# Shaping a nanobody against ThiS

The target, thiamine biosynthesis protein ThiS: MSNQINLQVNGETRNCLSPITLPKLLQQLGFNPRLVAVEYNGEILHNQFWTETQIKNGDRLEVVTIVGGG

The starting binder, a 123-residue nanobody: QVQLQESGGGLVQAGGSLRVSCAASGRSIRTLIMAWFRQAPGKEREFLAAMDLEGETDYGDSVRGRFTISRDYAKNSVDLQLDGLRPEDTAVYYCAALDLGRPSASVSELLYWGQGTQVTVSS

In silico complex, binder last:
Amino acid sequence: MSNQINLQVNGETRNCLSPITLPKLLQQLGFNPRLVAVEYNGEILHNQFWTETQIKNGDRLEVVTIVGGG
Amino acid sequence: QVQLQESGGGLVQAGGSLRVSCAASGRSIRTLIMAWFRQAPGKEREFLAAMDLEGETDYGDSVRGRFTISRDYAKNSVDLQLDGLRPEDTAVYYCAALDLGRPSASVSELLYWGQGTQVTVSS
């Protein structure tokens, strides 16, 4: 069953429907998943772990995209 | 820790070509997402091209079709071929890298910049 959850992304509240994989979430947020680094709840999350990571309500993401230069 | 050094800038006439190169040391370019930017005086830094870990490329709209990003594994560099140059292309060209393999407590510490190389296009 899909539920709306709220996340902090780069200090801003964003929402999505759970369950969702991290690459799909990144695309929905307007990022190119091929060109970013992600810090998930205070730890850098390497892309080999992205599809296995369950995104939960209240999660915090810090995303750096090389396209924006920071 | 990665260090980036751009080279290949210079003075060129409109319609001409240059190749700028970004040599990386400390890390293989195979483990880096790399990109090229430029900044002209009084303007914001502009994204030009990027290459992901798998070698797939992305280009900014203003330079699509004129600029080509490529990798040179022997030199451990990412190059940008600048064709059809115009006076509006005059800028400092910067290389950036995102090092996903660096152990760090903050994702912002994974981004590195070169010092830039000047490209000047005369009319």
């Amino acid at each position: 069953m899909s539920n709306q959850i709220n996340l902090q992304v780069n200090g801003e509240t964003r929402n999505c429907l759970s369950p969702i994989t991290l690459p799909k979430l990144l695309q929905q947020l307007g990022f190119n998943p091929r060109l970013v680094a992600v810090e998930y709840n205070g730890e850098i999350l390497h892309n080999q772990f992205w599809t296995e990571t369950q995104i939960k309500n209240g999660d915090r993401l810090e995303v750096v995209t090389i396209v924006g230069g920071g | 820790q990665v260090q980036l050094q751009e080279s290949g800038g210079g003075l060129v006439q409109a319609g001409g070509s240059l190749r700028v190169s970004c040599a990386a040391s400390g890390r293989s370019i195979r483990t880096l997402i790399m990109a090229w930017f430029r900044q002209a005086p009084g303007k914001e830094r502009e994204f030009l091209a990027a290459m992901d870990l798998e070698g797939e490329t992305d280009y900014g709209d203003s330079v699509r079709g004129r600029f080509t990003i490529s990798r040179d594994y022997a030199k451990n560099s990412v190059d940008l071929q600048l064709d059809g140059l115009r006076p509006e292309d005059t800028a400092v060209y910067y290389c950036a890298a995102l090092d996903l393999g660096r152990p760090s407590a903050s994702v912002s510490e994974l981004l590195y910049w070169g010092q830039g190389t000047q490209v000047t296009v005369s009319s």

The site on ThiS combines two strand segments, Val36 to Glu39 and Glu62 to Thr65, with loop residues including Arg34, Leu35, Ile44, His46 and the tail from Ile66 to Gly70. The nanobody's CDR1 meets Leu35 and Ile66, CDR2 faces Arg34, and CDR3 lies across the strands. Framework aromatics cover the tail.

Numbering runs sequentially along each chain, without an antibody scheme. All structures and binding effects here are computed, not measured. Each step makes substitutions in the binder and is compared with the running best.

## The Arg34 loop and the Glu39 strand

Step 1 assesses Glu54→Asp, Asp58→Tyr, Pro103→Ser and Ser106→Arg together, and predicted binding is stronger than that of the starting design. In CDR2, Asp54 forms a salt bridge with the target's Arg34, where Glu54 had no stable partner. Tyr58 gives up its predecessor's bridge to Arg34 but still lies against Leu35. In CDR3, Arg106 pairs with the target's Glu39, which serine only grazed, while position 103 stays unengaged. Charge pairing plausibly helps, though no substitution is isolated. All four carry forward.

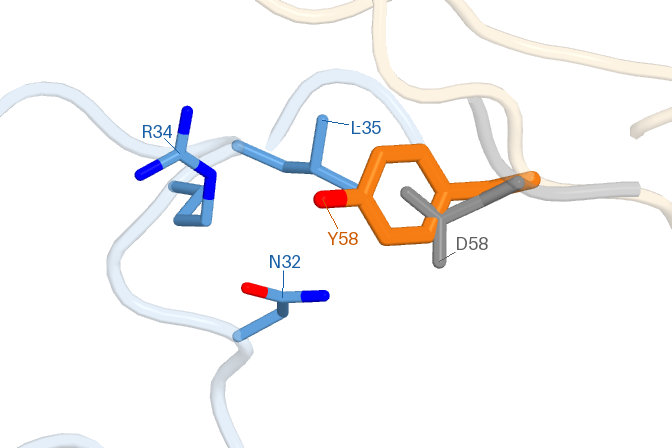
Asp58→Tyr beside Asn32, Arg34 and Leu35, with the old side chain gray, the new one orange and target residues blue. These views use one predicted model apiece and draw its polar contacts as dashes; a bond that most other predictions lack is treated as absent in the text.

Step 2 combines Thr31→Asp, Leu98→Phe, Arg106→Ser and Val107→Ile. All told, the variant is predicted to bind much more weakly. Ser106 cannot pair with the target's Glu39, and Ile107 loses valine's backbone hydrogen bond to that residue, along with its contact with Glu62. Phe98 trades Ala37 for Val64, Thr65 and Ile66, and position 31 remains out of contact. Losing both polar links to Glu39 is a likely contributor.

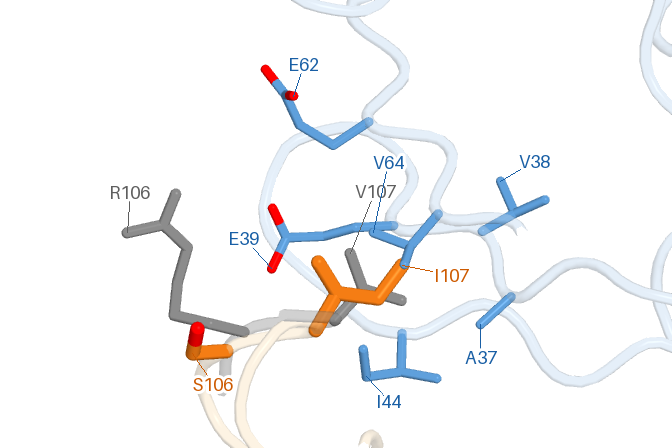
Val107→Ile and Arg106→Ser near the target's Ala37, Val38, Glu39, Glu62 and Val64.

With Val107→Lys alone in step 3, computed binding comes out weaker than for the running best. Valine nestles among the target's Ala37, Val38, Glu39, Glu62 and Val64. Lysine gains a salt bridge to Glu62 but otherwise retains only Val64, and both the backbone bond and Arg106's bridge to Glu39 disappear. The new charge pair apparently cannot repay the loss of a snug fit.

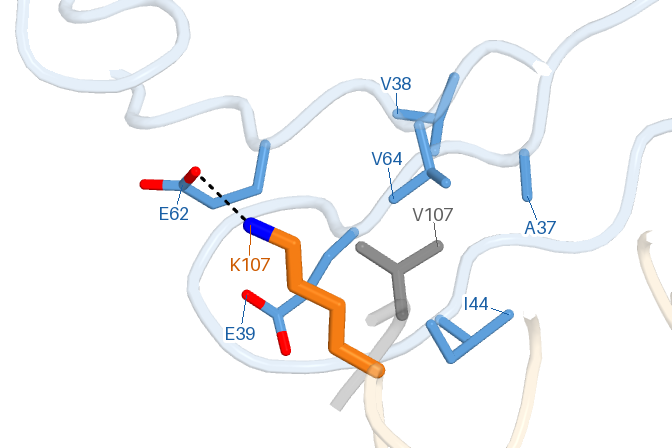
Val107→Lys among the target's Ala37, Glu39, Glu62 and Val64.

Step 4 evaluates Ser108→Thr, and the predicted effect on binding is neutral. Either side chain only brushes the target's Val64, so the extra methyl group has little to bury. Serine stays.

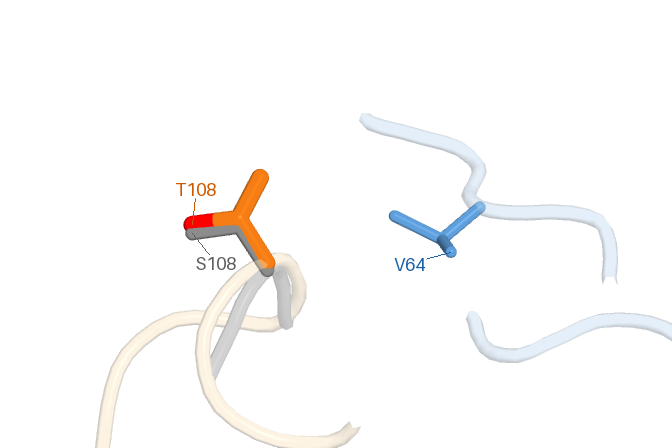
Ser108→Thr beside the target's Val64.

## Around Leu35 and Ile66

Step 5 assesses Ile33→Thr with Ala97→Met, and modelled binding is far weaker than that of the running best. In CDR1, Ile33 spans the target's Leu35 and Ile66, whereas the smaller, more polar threonine reaches only Ile66. Met97, like alanine, scarcely meets Ile66. The lost hydrophobic cover may matter, but so may methionine's bulk at the base of CDR3.

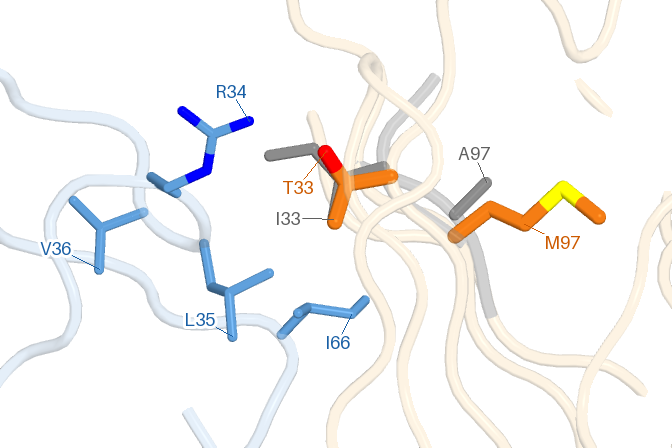
Ile33→Thr and Ala97→Met near the target's Leu35 and Ile66.

Step 6 combines Ile33→Thr, Asp54→Tyr, Ala97→Val and Val107→Leu. Overall, the variant is expected to bind more weakly. Thr33 again misses the target's Leu35, Tyr54 rests against Arg34 without a salt bridge, and Val97 remains marginal. Leu107 extends to Val63, but its backbone bond to Glu39 is gone, as is Arg106's bridge. Added nonpolar contact does not seem to offset these losses.

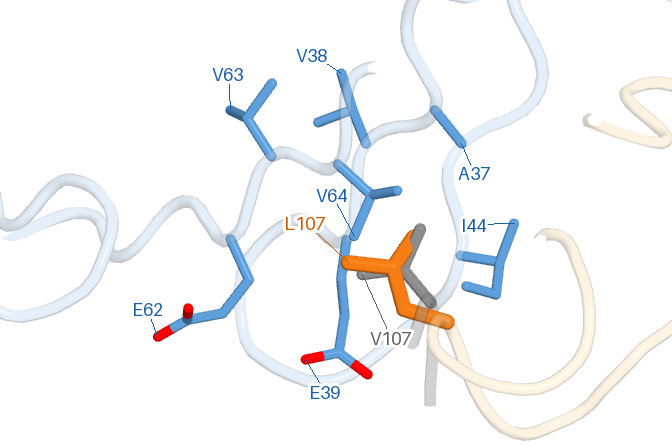
Val107→Leu among the target's Ala37, Glu39, Glu62, Val63 and Val64.

With Ala96→Arg in step 7, predicted binding comes out stronger than for the running best. Alanine hardly reaches the target's Ile66. Arginine lies against it and hydrogen-bonds to the backbone of Ile66 and Gly68, a natural way to hold a glycine-rich tail with few side chains to grip. The binder's Leu111 also settles onto Val64 and Ile66, while framework residues Phe37 and Trp113 release Gly69. This single substitution carries forward.

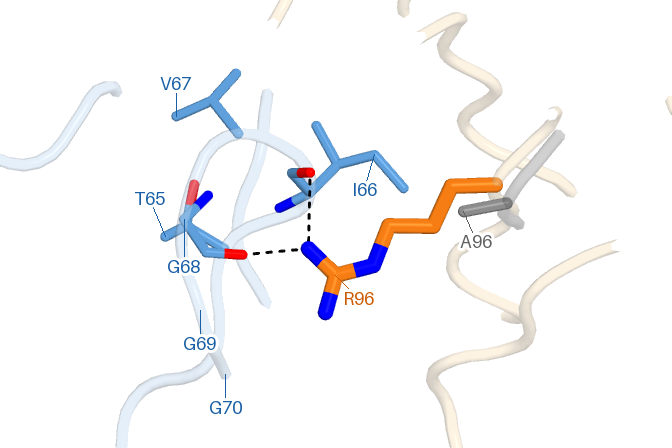
Ala96→Arg alongside the target's tail, from Thr65 to Gly70.

## CDR3 across the hydrophobic strands

Step 8 evaluates Leu100→Lys with Leu111→Trp, and the computed effect on binding is strongly unfavorable. Lys100 exchanges packing on the target's Ala37 for hydrogen bonds to Asn47 and the Val36 backbone. Trp111 keeps Val64 but shifts from Ile66 to Thr65. Each gives up a hydrophobic contact, and either could be responsible.

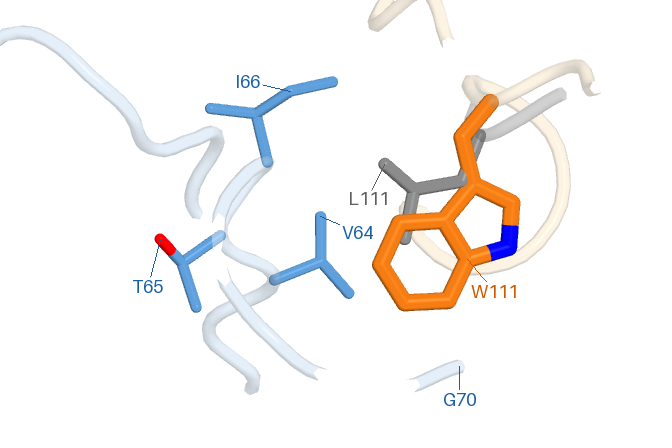
Leu111→Trp near the target's Val64, Thr65 and Ile66.

Step 9 assesses Leu98→Phe with Ser104→Thr, and predicted binding is far weaker than that of the running best. Phe98 keeps leucine's partners, the target's Val36 and Ala37, and adds Leu35, Val64, Thr65 and Ile66. Position 104 still only skims Ile44. However, the binder's Val107 loses Glu62 and its backbone bond to Glu39, suggesting that the ring makes room for itself by displacing another part of CDR3.

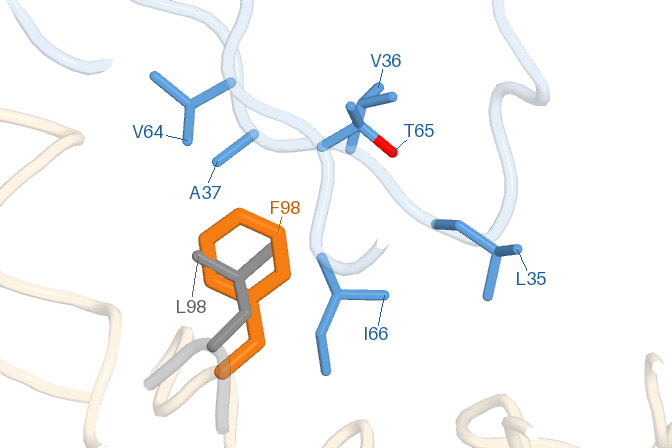
Leu98→Phe among the target's Leu35, Val36, Ala37, Val64 and Ile66.

Step 10 pairs Leu98→Phe with Arg106→Ser. Taken as a whole, the variant is modelled as binding more weakly. The ring again spreads onto the target's Val64, Thr65 and Ile66, and Val107 suffers the same losses, which points toward the shared phenylalanine. Ser106 also removes the bridge to Glu39. The contacts do not explain why the drop is smaller than in step 9.

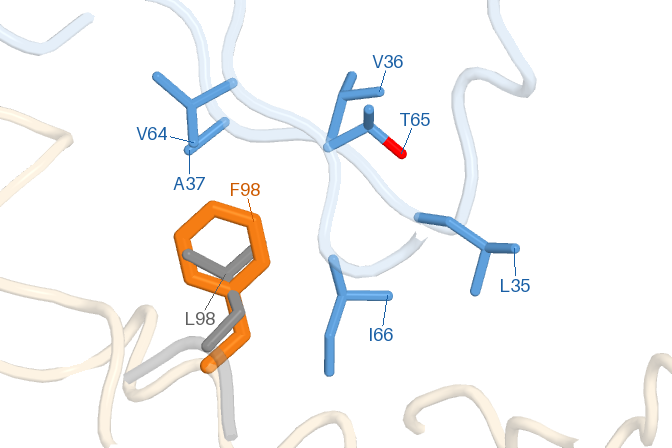
Leu98→Phe between the target's Val36, Ala37, Val64 and Ile66.

With Tyr58→Lys, Leu98→Ser, Leu100→Ala and Leu111→Asn in step 11, computed binding comes out much weaker than for the running best. The original side chains cover the target's Leu35, Val36, Ala37, Val64 and Ile66, and their replacements are small or polar. No reliable binding arrangement emerges, so new contacts cannot be read, but stripping this much hydrophobic surface is a plausible cause.

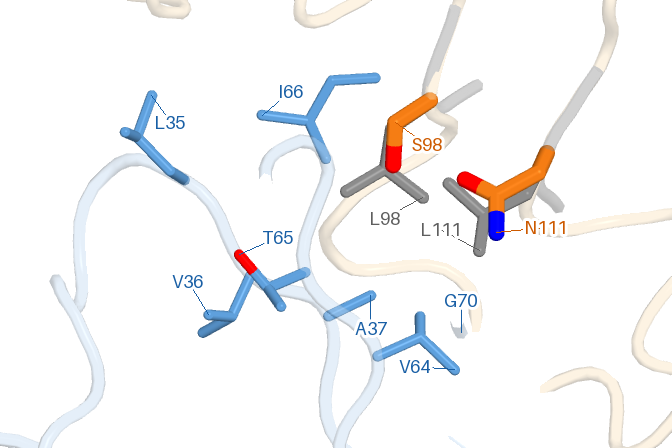
Leu98→Ser and Leu111→Asn laid onto the earlier design's pose, near the target's Val36, Ala37, Val64 and Ile66.

Step 12 evaluates Leu111→Tyr alone, and the predicted effect is unfavorable. Tyrosine touches the target's Val64, Thr65 and Gly70 and hydrogen-bonds to the Thr65 backbone. Like tryptophan, though, it leaves Ile66. Leucine's fit between Val64 and Ile66 appears more valuable than the extra bond.

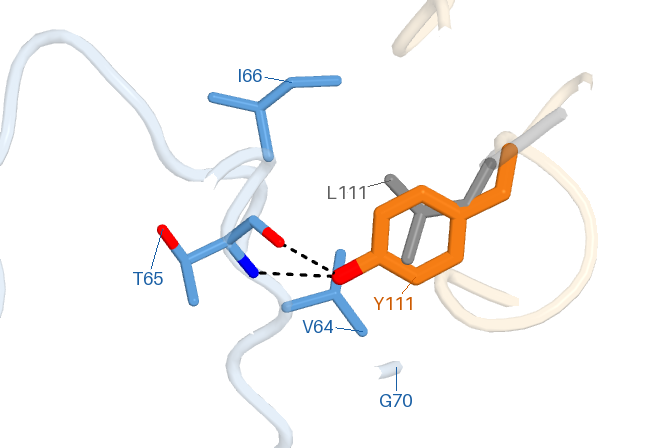
Leu111→Tyr beside the target's Val64, Thr65, Ile66 and Gly70.

Step 13 assesses Arg96→Ala, Ser104→Glu, Val107→Ile and Leu111→Ile, and expected binding is far weaker than that of the running best. Ala96 gives up the hydrogen bonds to the target's tail, Ile111 loses Ile66, and Glu104 finds no lasting partner. Ile107 adds Ile44 and Val63, yet its backbone bond and Arg106's bridge to Glu39 both vanish. Reversing step 7 probably accounts for part of the decline.

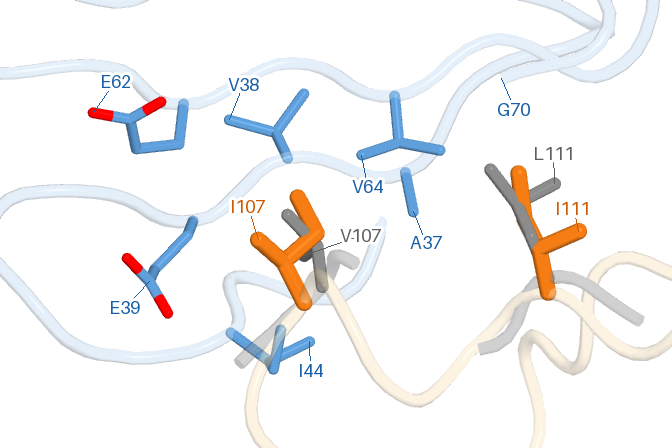
Val107→Ile and Leu111→Ile near the target's Glu39, Ile44, Glu62 and Val64.

## The CDR1 and CDR3 contact surfaces

Step 14 makes Ile33→Leu. All told, the variant is predicted to bind about as well as the running best. Leucine spans the target's Leu35 and Ile66 just as isoleucine does, so similar size and hydrophobicity seem sufficient. Extra contacts from the binder's Arg96 and Leu98 bring no clear benefit, and isoleucine stays.

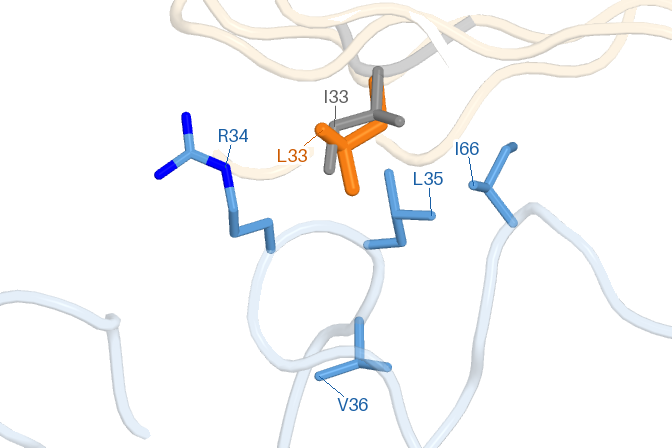
Ile33→Leu next to the target's Leu35 and Ile66.

With Val107→Tyr in step 15, modelled binding comes out much weaker than for the running best. Tyrosine touches the target's Glu39, Glu62 and Val64 but no longer reaches Ala37 or Val38. The backbone bond and Arg106's bridge to Glu39 are lost again. Every replacement tried for Val107 is larger and breaks that backbone bond, suggesting that extra bulk holds the loop away from the strand.

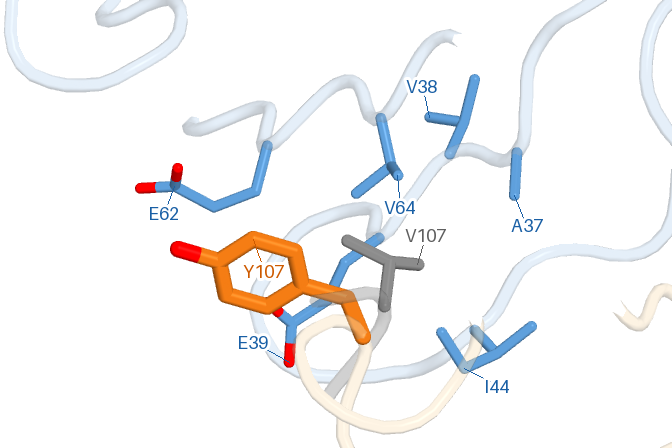
Val107→Tyr among the target's Ala37, Val38, Glu39, Glu62 and Val64.

Step 16 evaluates Ile33→Tyr, Tyr58→Ile, Leu98→Val and Ser108→Ile, and the computed effect is strongly unfavorable. These substitutions reshape the surface facing the target's Leu35, Val36, Ala37 and Ile66, and add bulk near Val64. The variant cannot be placed on the target with confidence, so a poor fit is only a guess.

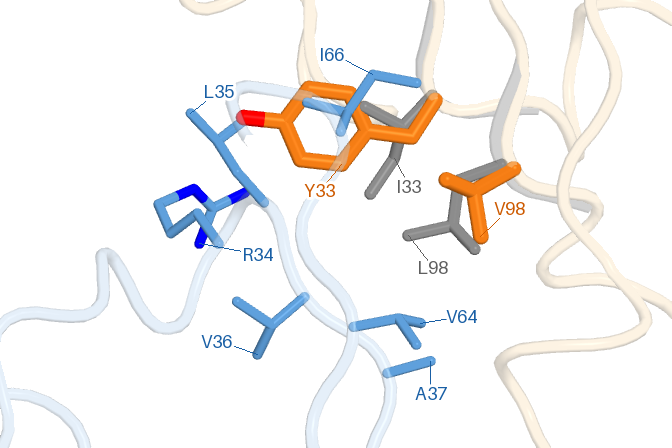
Ile33→Tyr and Leu98→Val laid onto the earlier design's pose, near the target's Leu35, Val36, Ala37 and Ile66.

Step 17 assesses Ile33→Phe with Leu111→Tyr, and predicted binding is far weaker than that of the running best. Both original side chains touch the target's Ile66, and the variant has no dependable pose. Since Tyr111 alone costs less in step 12, Phe33 probably adds a penalty, on its own or in combination, perhaps through crowding.

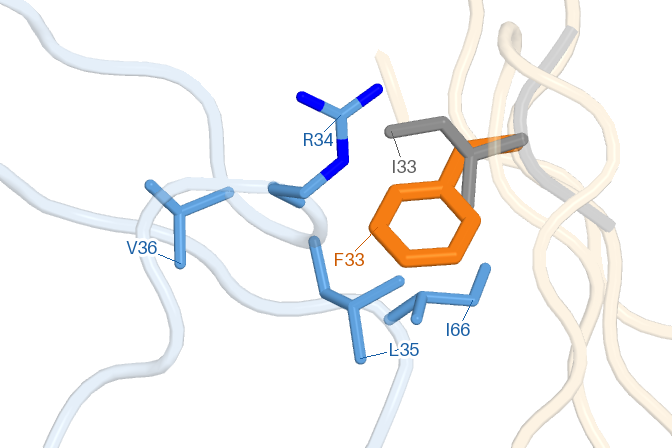
Ile33→Phe laid onto the earlier design's pose, near the target's Leu35 and Ile66.

## The CDR3 segment near Ile44 and His46

Step 18 makes Ala105→Ser. On balance, the variant is expected to bind no differently. Alanine grazes the target's Glu39 and Gly42, and serine adds only a light touch on Ile44. The binder's Arg96 gains a bond to the Thr65 backbone without evident benefit. Alanine is retained.

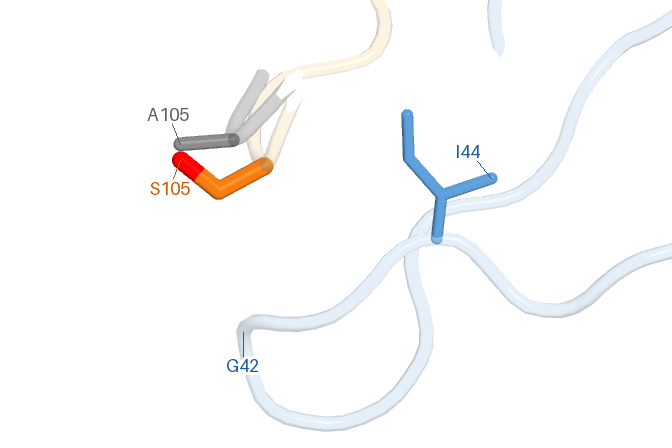
Ala105→Ser near the target's Gly42 and Ile44.

With Ser104→Asp and Ala105→Gly in step 19, predicted binding comes out stronger than for the running best. Both new residues only brush the target's Ile44. The gains lie nearby, where the binder's Leu100 makes a backbone hydrogen bond to His46 and Ser103 rests against the same histidine. Aspartate and glycine both suit turns and may help the loop settle, although their contributions cannot be separated. Both carry forward.

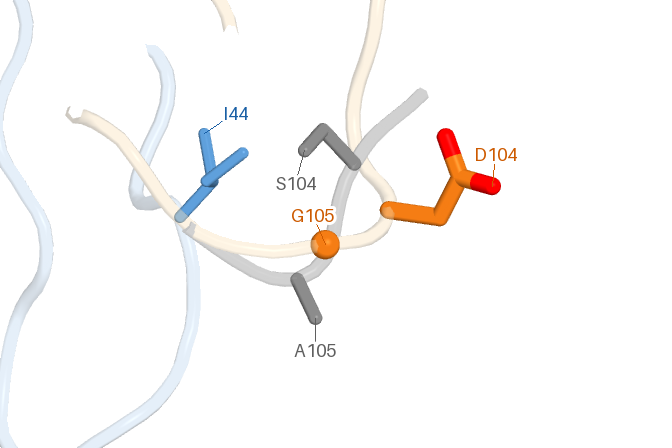
Ser104→Asp and Ala105→Gly beside the target's Ile44.

## What ThiS asks of a binder

The best design overall comes from step 19: QVQLQESGGGLVQAGGSLRVSCAASGRSIRTLIMAWFRQAPGKEREFLAAMDLDGETYYGDSVRGRFTISRDYAKNSVDLQLDGLRPEDTAVYYCRALDLGRSDGRVSELLYWGQGTQVTVSS

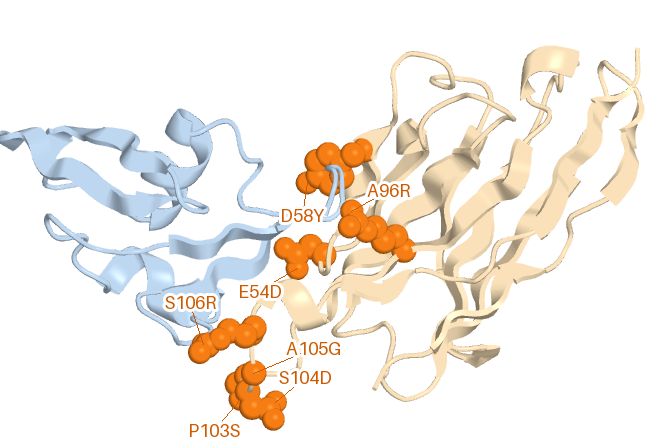
The whole final complex, with the target pale blue, the binder pale orange and side chains that differ from the start as orange spheres.

This design carries Glu54→Asp, Asp58→Tyr, Ala96→Arg, Pro103→Ser, Ser104→Asp, Ala105→Gly and Ser106→Arg. It is predicted to bind far more strongly than the start, with a confidently modelled interface.

The predictions favor a closely fitted aliphatic center. On the binder, that means isoleucine or leucine at 33 for the target's Leu35 and Ile66, leucines at 98 and 100 over Val36 and Ala37, and leucine at 111 between Val64 and Ile66. Valine at 107 appears to allow both close packing and a backbone bond to Glu39. The binder's Phe37 and Phe47 cover Val67, and its Leu110 covers Ile44, though these positions are never varied.

Around that center, the predictions favor complementary polar groups: the binder's Asp52 and Asp54 for Arg34, Arg106 for Glu39, and Arg96 for the tail's backbone. Of these, only Arg96 is tested alone. Turn-friendly residues at 104 and 105 may help CDR3 reach His46.

The predictions disfavor larger side chains at 107 and tyrosine at 111. From combined substitutions, they also caution against aromatic rings at 33 and 98 and against small or polar replacements in the center. Touching more of ThiS offers little predicted benefit when it costs the links to Glu39 or the fit around Ile66.